The target was an exonuclease domain-containing protein from Eubacteriales Family XII. Incertae Sedis, possibly a single domain of it.

Target sequence: MKAYFMDLEFLCDADFAYEEDIIAICLLSEDDSYELTRLVRPYDDAFEISEYCTTLTGITRADLELQPVFSDVYEEMINNTSDDDILYVWGNVDLEAIYKASIEIVGELEFNIVDFQEEFMKYCGISFRPGLKKVYEILTDDMEIKHHDVRNDTLMLRTIYHHFMADKKAVMRRVKGRMK

Starting minibinder: RRAGEDSPEFQRFLLRYFRKNYAGYSPRFARAVDDFEAGRISVRELLRAWQELKARLEAEARRRR

A model of the two together, with the target as the first chain:
Amino acid sequence: MKAYFMDLEFLCDADFAYEEDIIAICLLSEDDSYELTRLVRPYDDAFEISEYCTTLTGITRADLELQPVFSDVYEEMINNTSDDDILYVWGNVDLEAIYKASIEIVGELEFNIVDFQEEFMKYCGISFRPGLKKVYEILTDDMEIKHHDVRNDTLMLRTIYHHFMADKKAVMRRVKGRMK
Amino acid sequence: RRAGEDSPEFQRFLLRYFRKNYAGYSPRFARAVDDFEAGRISVRELLRAWQELKARLEAEARRRR
């Protein structure tokens, strides 16, 4: 059993858009033995990406046009993970996005996916969903990491996990002392 | 046979998602969702029923356009 960490970027719009299409995925193993970072092309050949989404994510239509679709990336992840492995995400939005995409596009869910934000909240006694970057900054004092990159966000998640598994009580005390 | 499909979180998601987006199209499928919630059918049986409904809805959409 090995832990992996995953973060997603979504097609979005300024007008209360739901995060409907996954446009980027990062998957990192807990021990640095494996990394997958992929842009993901939406299935609709006529897909559009808003100026708002490009400003937020840095991703353009041209970046996506020749990239694999979700089912291709899903297969790549399957080929490089085992049934016993756990895929951690930070938050229910990412969890449910993977659930939806897996069922709608692939027709099955082969991954054991866990919302680590929920586990973190329960242990630490936090009633709100803490932001990934904020928790990372609290635990590491690193304010310099760029928060606009799916890979960097996945690295932050893995780092939080390692701190948490090394000493959960210390993490809880530090977070509760510094979270505003 | 995936451990992910057995998770309570995924199964709760399926119940909400299928009721919101698909159950209104088919009383038969709505009953399948209820049967799944009650443990009378497996998650794989539910997904098979949904794939059949989805195929029917897609065929109907093509005929109307």
């Amino acid at each position: 059993m090995k832990a992996y960490f995953m973060d997603l970027e979504f097609l979005c719009d300024a007008d209360f858009a739901y995060e409907e299409d996954i446009i980027a995925i990062c998957l990192l193993s807990e021990d640095d033995s494996y990394e997958l970072t992929r842009l993901v092309r939406p299935y609709d050949d006529a897909f559009e990406i808003s100026e708002y989404c490009t400003t937020l994510t840095g991703i353009t239509r041209a970046d996506l046009e020749l990239q694999p679709v979700f089912s291709d990336v899903y297969e790549e992840m399957i080929n490089n993970t085992s049934d016993d492995d756990i895929l951690y995400v930070w938050g229910n939005v990412d969890l449910e996005a993977i659930y939806k995409a897996s069922i709608e596009i692939v027709g099955e869910l082969e991954f054991n996916i866990v919302d680590f934000q929920e586990e973190f909240m329960k242990y630490c006694g936090i009633s709100f969903r803490p932001g990934l970057k904020k928790v990372y900054e609290i635990l590491t004092d690193d304010m310099e990491i760029k928060h606009h990159d799916v890979r960097n966000d996945t690295l932050m998640l893995r780092t939080i996990y390692h701190h948490f598994m090394a000493d959960k009580k210390a993490v809880m005390r530090r977070v509760k002392g510094r979270m505003k | 046979r995936r451990a992910g499909e057995d998770s309570p979180e995924f199964q709760r998601f399926l119940l909400r998602y299928f009721r919101k987006n698909y159950a209104g199209y088919s009383p038969r499928f709505a009953r399948a969702v209820d049967d799944f919630e009650a443990g009378r059918i497996s998650v794989r049986e539910l997904l098979r029923a949904w794939q059949e409904l989805k195929a029917r809805l897609e065929a109907e959409a093509r005929r109307r356009r």

All structures and binding effects here were computed rather than measured, and may be mistaken.

## Mutant 1

E5L+Q11H outperformed the starting design in silico and became the parent for further swaps. In the binder's N-terminal loop, Glu5 had rested on target Leu109 and hydrogen-bonded to its backbone, whereas Leu5 only grazed it. Position 11, in the first helix, made no lasting contact before or after. The contacts did not explain the gain, and neither swap could be credited alone.

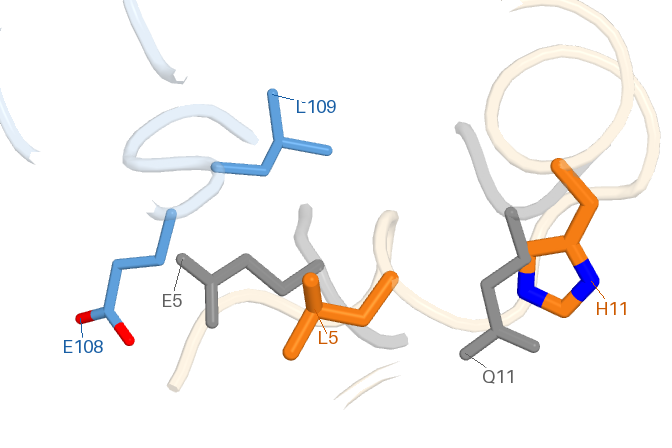
E5L+Q11H near target Glu108 and Leu109, with old side chains gray, new ones orange and target residues blue. The close-ups each come from a single predicted structure, whose polar contacts are dashed; only those that persist from model to model count as bonds in the text.

## Mutant 2

R44K+K54Q, both in the binder's third helix, brought a large predicted loss. Neither Arg44 nor Lys44 held a steady contact. Lys54 had hydrogen-bonded to the backbone of target Glu104, but Gln54 made no lasting contact, and the binder shifted. Losing the lysine was the likelier cause, though the pairing left this uncertain.

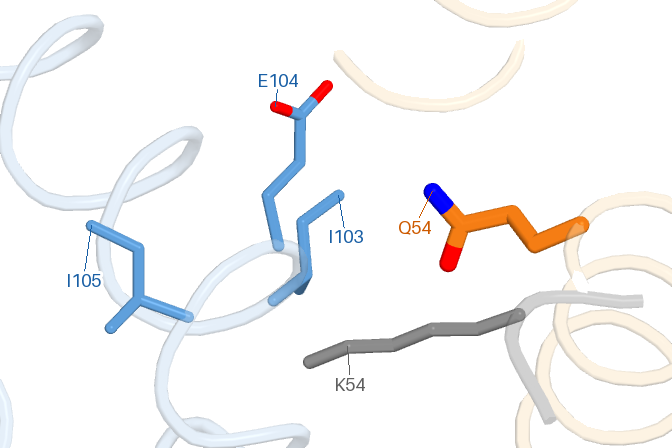
K54Q near target Ile103, Glu104 and Ile105.

## Mutant 3

K54E alone was expected to hurt badly. With glutamate replacing the lysine that bonded to target Glu104, no reliable binding arrangement emerged. Together with the preceding mutant, this suggested that a positive charge suited the spot beside that acidic residue.

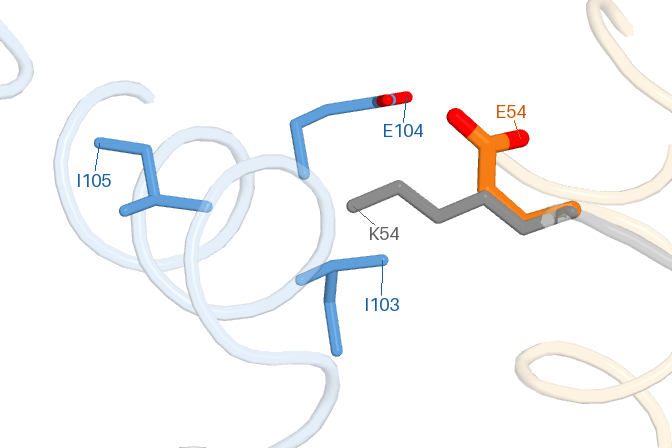
K54E laid onto the parent's pose, near target Ile103, Glu104 and Ile105.

## Mutant 4

F10L underperformed the parent by far in silico. From the first helix, Phe10 had covered target Tyr99, Ile103 and Leu109. Leu10 kept Tyr99 and Leu109 and added a backbone hydrogen bond with Tyr99, but both it and binder Phe18 lost touch with Ile103. Leucine was probably too small to span this hydrophobic patch.

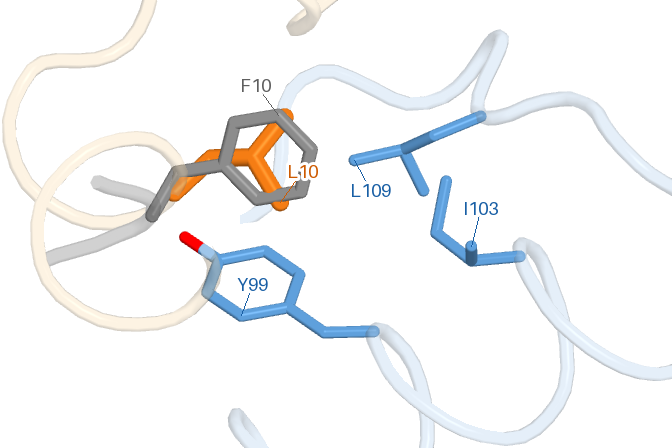
F10L with target Tyr99, Ile103 and Leu109.

## Mutant 5

A large predicted loss followed Y17I. Tyr17, in the first helix, had lain against target Lys100 and Glu104 and hydrogen-bonded to the latter. Isoleucine offered neither a flat ring nor a hydroxyl, which may explain why the mutant could not be placed with confidence.

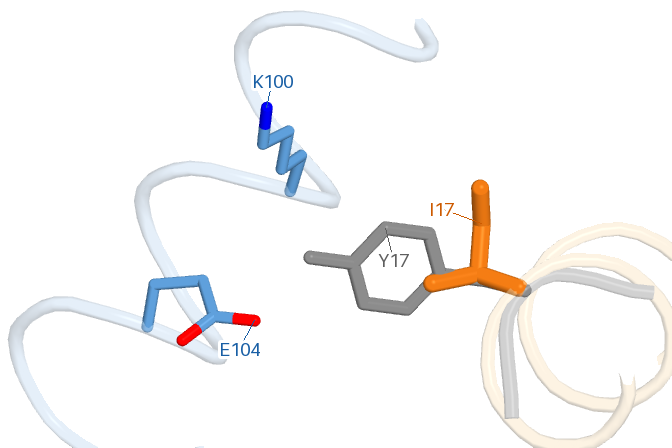
Y17I laid onto the parent's pose, near target Lys100 and Glu104.

## Mutant 6

W50F was expected to help and was carried forward. In the third helix, Trp50 had pressed on target Ile103 and Glu104 and hydrogen-bonded to the Ile103 backbone; Phe50 only brushed them. However, binder Gln51 took up a bond to that backbone and contacted target Gly107, while binder Leu5 settled on target Leu109. The smaller ring may have let other residues seat better.

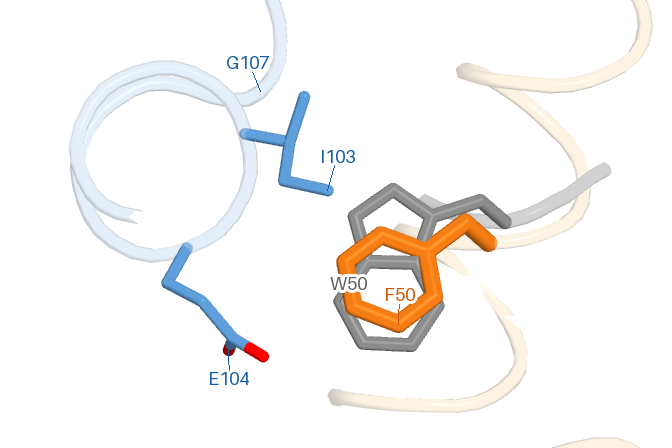
W50F with target Ile103, Glu104 and Gly107.

## Mutant 7

E9L produced a large predicted loss. Glu9 and Leu9 alike only skimmed target Tyr99 from the first helix. Elsewhere, binder Phe50 gained contact with target Glu104, and binder Gln51 left target Gly107. These small changes hardly explained the result, though a greasy side chain may have been ill-suited to the interface rim.

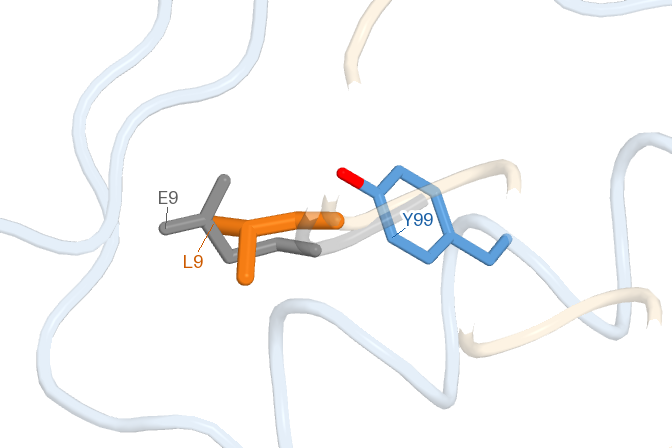
E9L beside target Tyr99.

## Mutant 8

F13A was expected to hurt severely. Phe13, in the first helix, had nestled against Glu96, Tyr99 and Lys100 on a target helix. Alanine's methyl group presumably left that surface uncovered, and the model found no convincing complex.

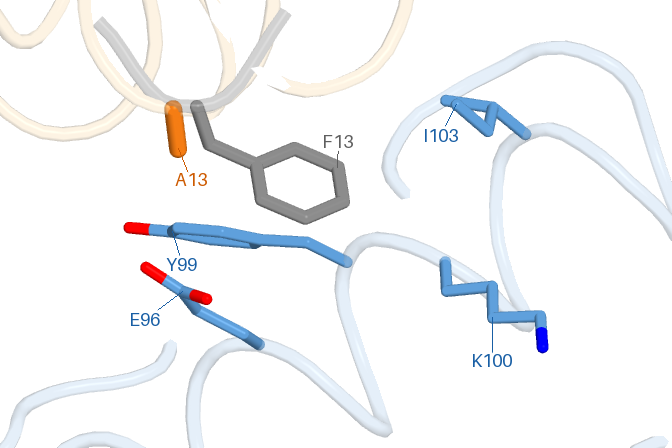
F13A laid onto the parent's pose, near target Glu96, Tyr99, Lys100 and Ile103.

## Mutant 9

In silico, R2K+F13M underperformed by a wide margin. In the binder's loop, Lys2 kept Arg2's salt bridge to target Asp83 and bond to the Glu110 backbone, and also reached Leu109 and Phe111. Met13 retained Phe13's partners. Target Ile103 gained contact with binder Phe50 but lost binder Leu14 and Tyr17. Flexible methionine may have braced the helix less well than a ring, but the two swaps could not be separated.

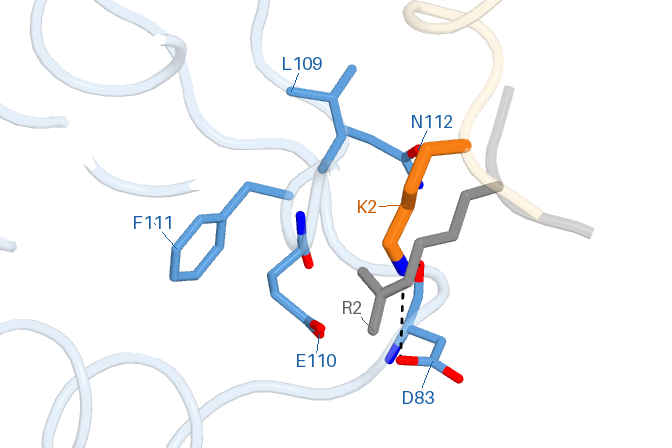
R2K with target Asp83, Leu109, Glu110, Phe111 and Asn112.

## Mutant 10

L47V gave a predicted loss. Like Leu47, Val47 touched target Ile103 from the third helix, and it added Gly107, while binder Phe50 also met Ile103. Yet binder Leu5 left target Leu109, binder Gln51 left Gly107, and binder Arg44 lost a salt bridge to target Glu108. The shorter, β-branched valine perhaps changed how the helix sat.

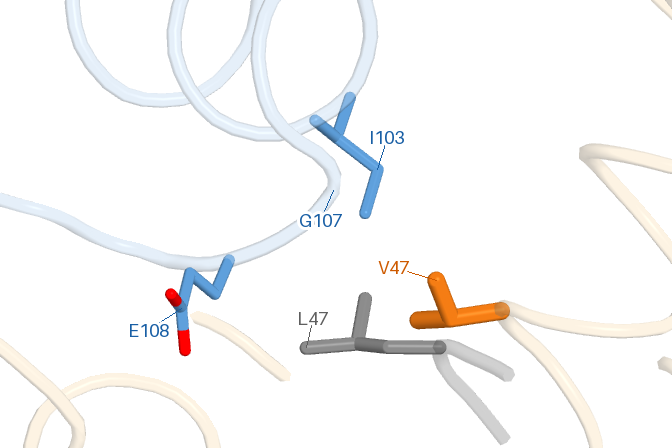
L47V with target Ile103, Gly107 and Glu108.

## Mutant 11

Y17W underperformed the parent in silico. Trp17 preserved Tyr17's packing against target Lys100, Ile103 and Glu104, but not its hydrogen bond to Glu104. That glutamate also lost its packing with binder Tyr22 and its salt bridge to binder Lys54, although binder Phe50 gained contact with Ile103. A ring apparently did part of the job, being less costly than isoleucine, but tyrosine better suited this polar cluster.

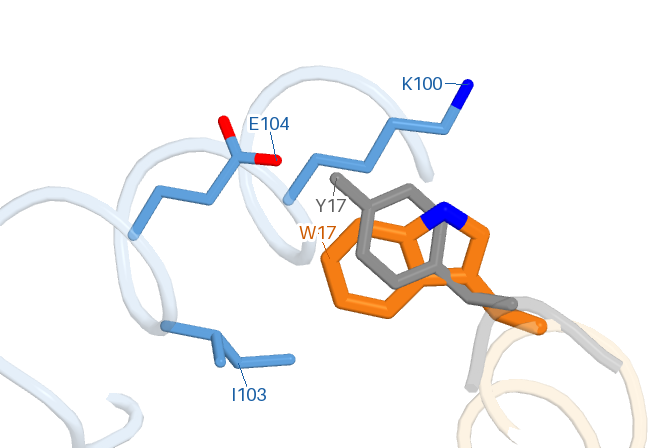
Y17W with target Lys100, Ile103 and Glu104.

## Mutant 12

Q51R yielded a predicted gain and became the new parent. From the third helix, Gln51 had hydrogen-bonded to the backbone of target Ile103. Arg51 bonded instead to the backbone of Gly107, in a target loop, while still lying against that glycine. Arginine's reach and charge plausibly suited this acidic neighborhood, even though binder Leu5 left target Leu109 and binder Arg44 lost its bridge to target Glu108.

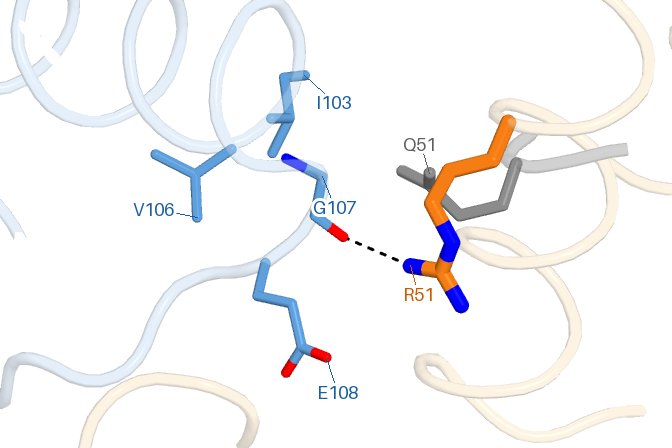
Q51R with target Ile103, Val106, Gly107 and Glu108.

## Mutant 13

Y17E+K54Y was expected to hurt greatly, and no trustworthy complex was obtained. The pair removed Tyr17's packing and hydrogen bond along with Lys54's bonds to target Glu104, and put a negative charge near that glutamate. Both positions had been sensitive to single swaps, so either could have been responsible.

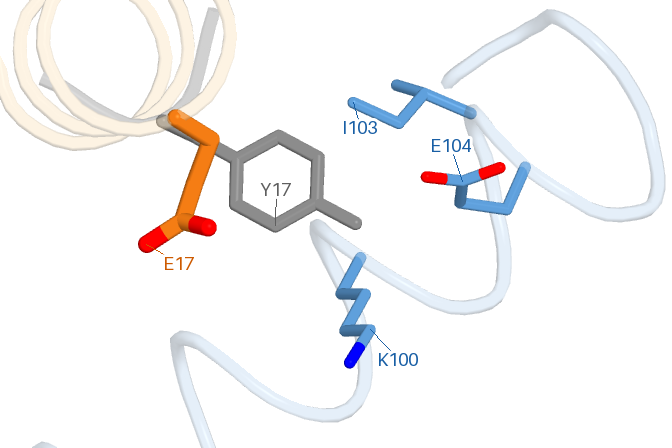
Y17E laid onto the parent's pose, near target Lys100, Ile103 and Glu104.

## Mutant 14

E9R made essentially no predicted difference and was not kept. Whereas Glu9 had only skimmed target Tyr99, Arg9 hydrogen-bonded to target Asn92, lay against Leu95 and Glu96, and formed a salt bridge with Glu96. Since either charge was tolerated and leucine was not, polarity seemed to matter more here than extra contacts.

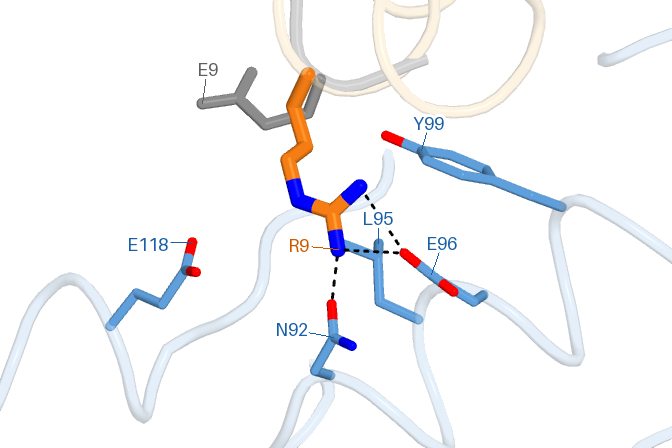
E9R with target Asn92, Leu95, Glu96, Tyr99 and Glu118.

## Mutant 15

R1K performed about as well as the parent in silico, and the parent stayed. At the binder's N-terminus, Arg1 had bonded to the backbones of target Ile78 and Thr81, touched Ile78, Ser82, Asp83 and Glu110, and formed a salt bridge with Asp83. Lys1 merely grazed Asp83, while binder Arg51 gained a bridge to target Glu108. Either that bridge compensated, or the terminal contacts contributed little.

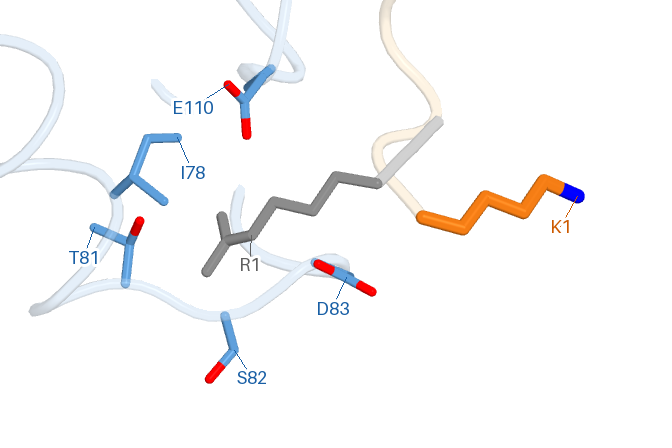
R1K with target Ile78, Thr81, Ser82, Asp83 and Glu110.

## Mutant 16

F50D led to a large predicted loss. Phe50 had leaned on target Glu104, and with aspartate there the binder's placement became uncertain. Tryptophan and phenylalanine had both supported a complex, so losing the ring, adding a like charge beside Glu104, or both, probably did the damage.

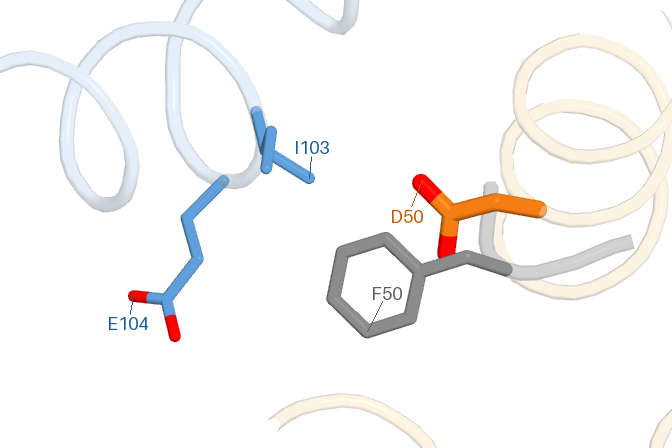
F50D laid onto the parent's pose, near target Ile103 and Glu104.

## What the predictions favored

The best design carried E5L+Q11H+W50F+Q51R. It far outperformed the starting design in silico, with a confidently modelled interface.

Final sequence: RRAGLDSPEFHRFLLRYFRKNYAGYSPRFARAVDDFEAGRISVRELLRAFRELKARLEAEARRRR

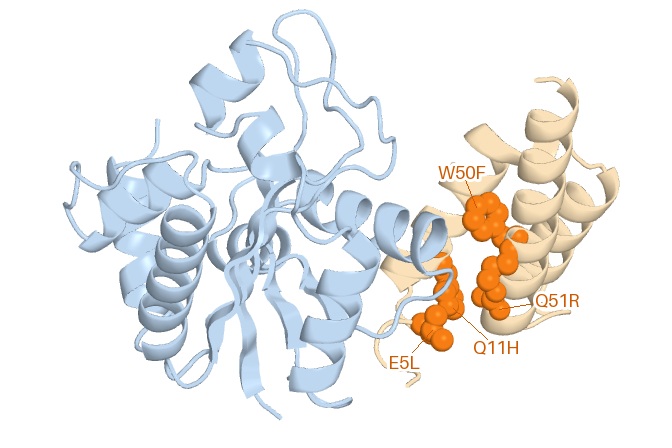
The final complex, with the target pale blue, the binder pale orange and side chains that differ from the start as orange spheres.

The predictions favored a binder that covered the target helix from Glu96 to Glu104 with aromatic and hydrophobic side chains. Binder Phe10 spanned target Tyr99, Ile103 and Leu109, and binder Phe13 lay against target Glu96, Tyr99 and Lys100. Binder Leu14, Phe18 and Leu47 surrounded target Ile103.

Target Glu104 called for hydrogen-bond donors and positive charge, supplied by binder Tyr17, Tyr22 and Lys54. Nearby on the binder, phenylalanine was preferred to tryptophan at position 50, and arginine to glutamine at 51, where it reached the backbone of target Gly107. Binder position 9 accepted either charge, and position 1 either arginine or lysine.

The changes to avoid were smaller side chains at binder positions 10, 13 and 47, replacement of Tyr17, leucine at position 9, and acidic residues facing target Glu104.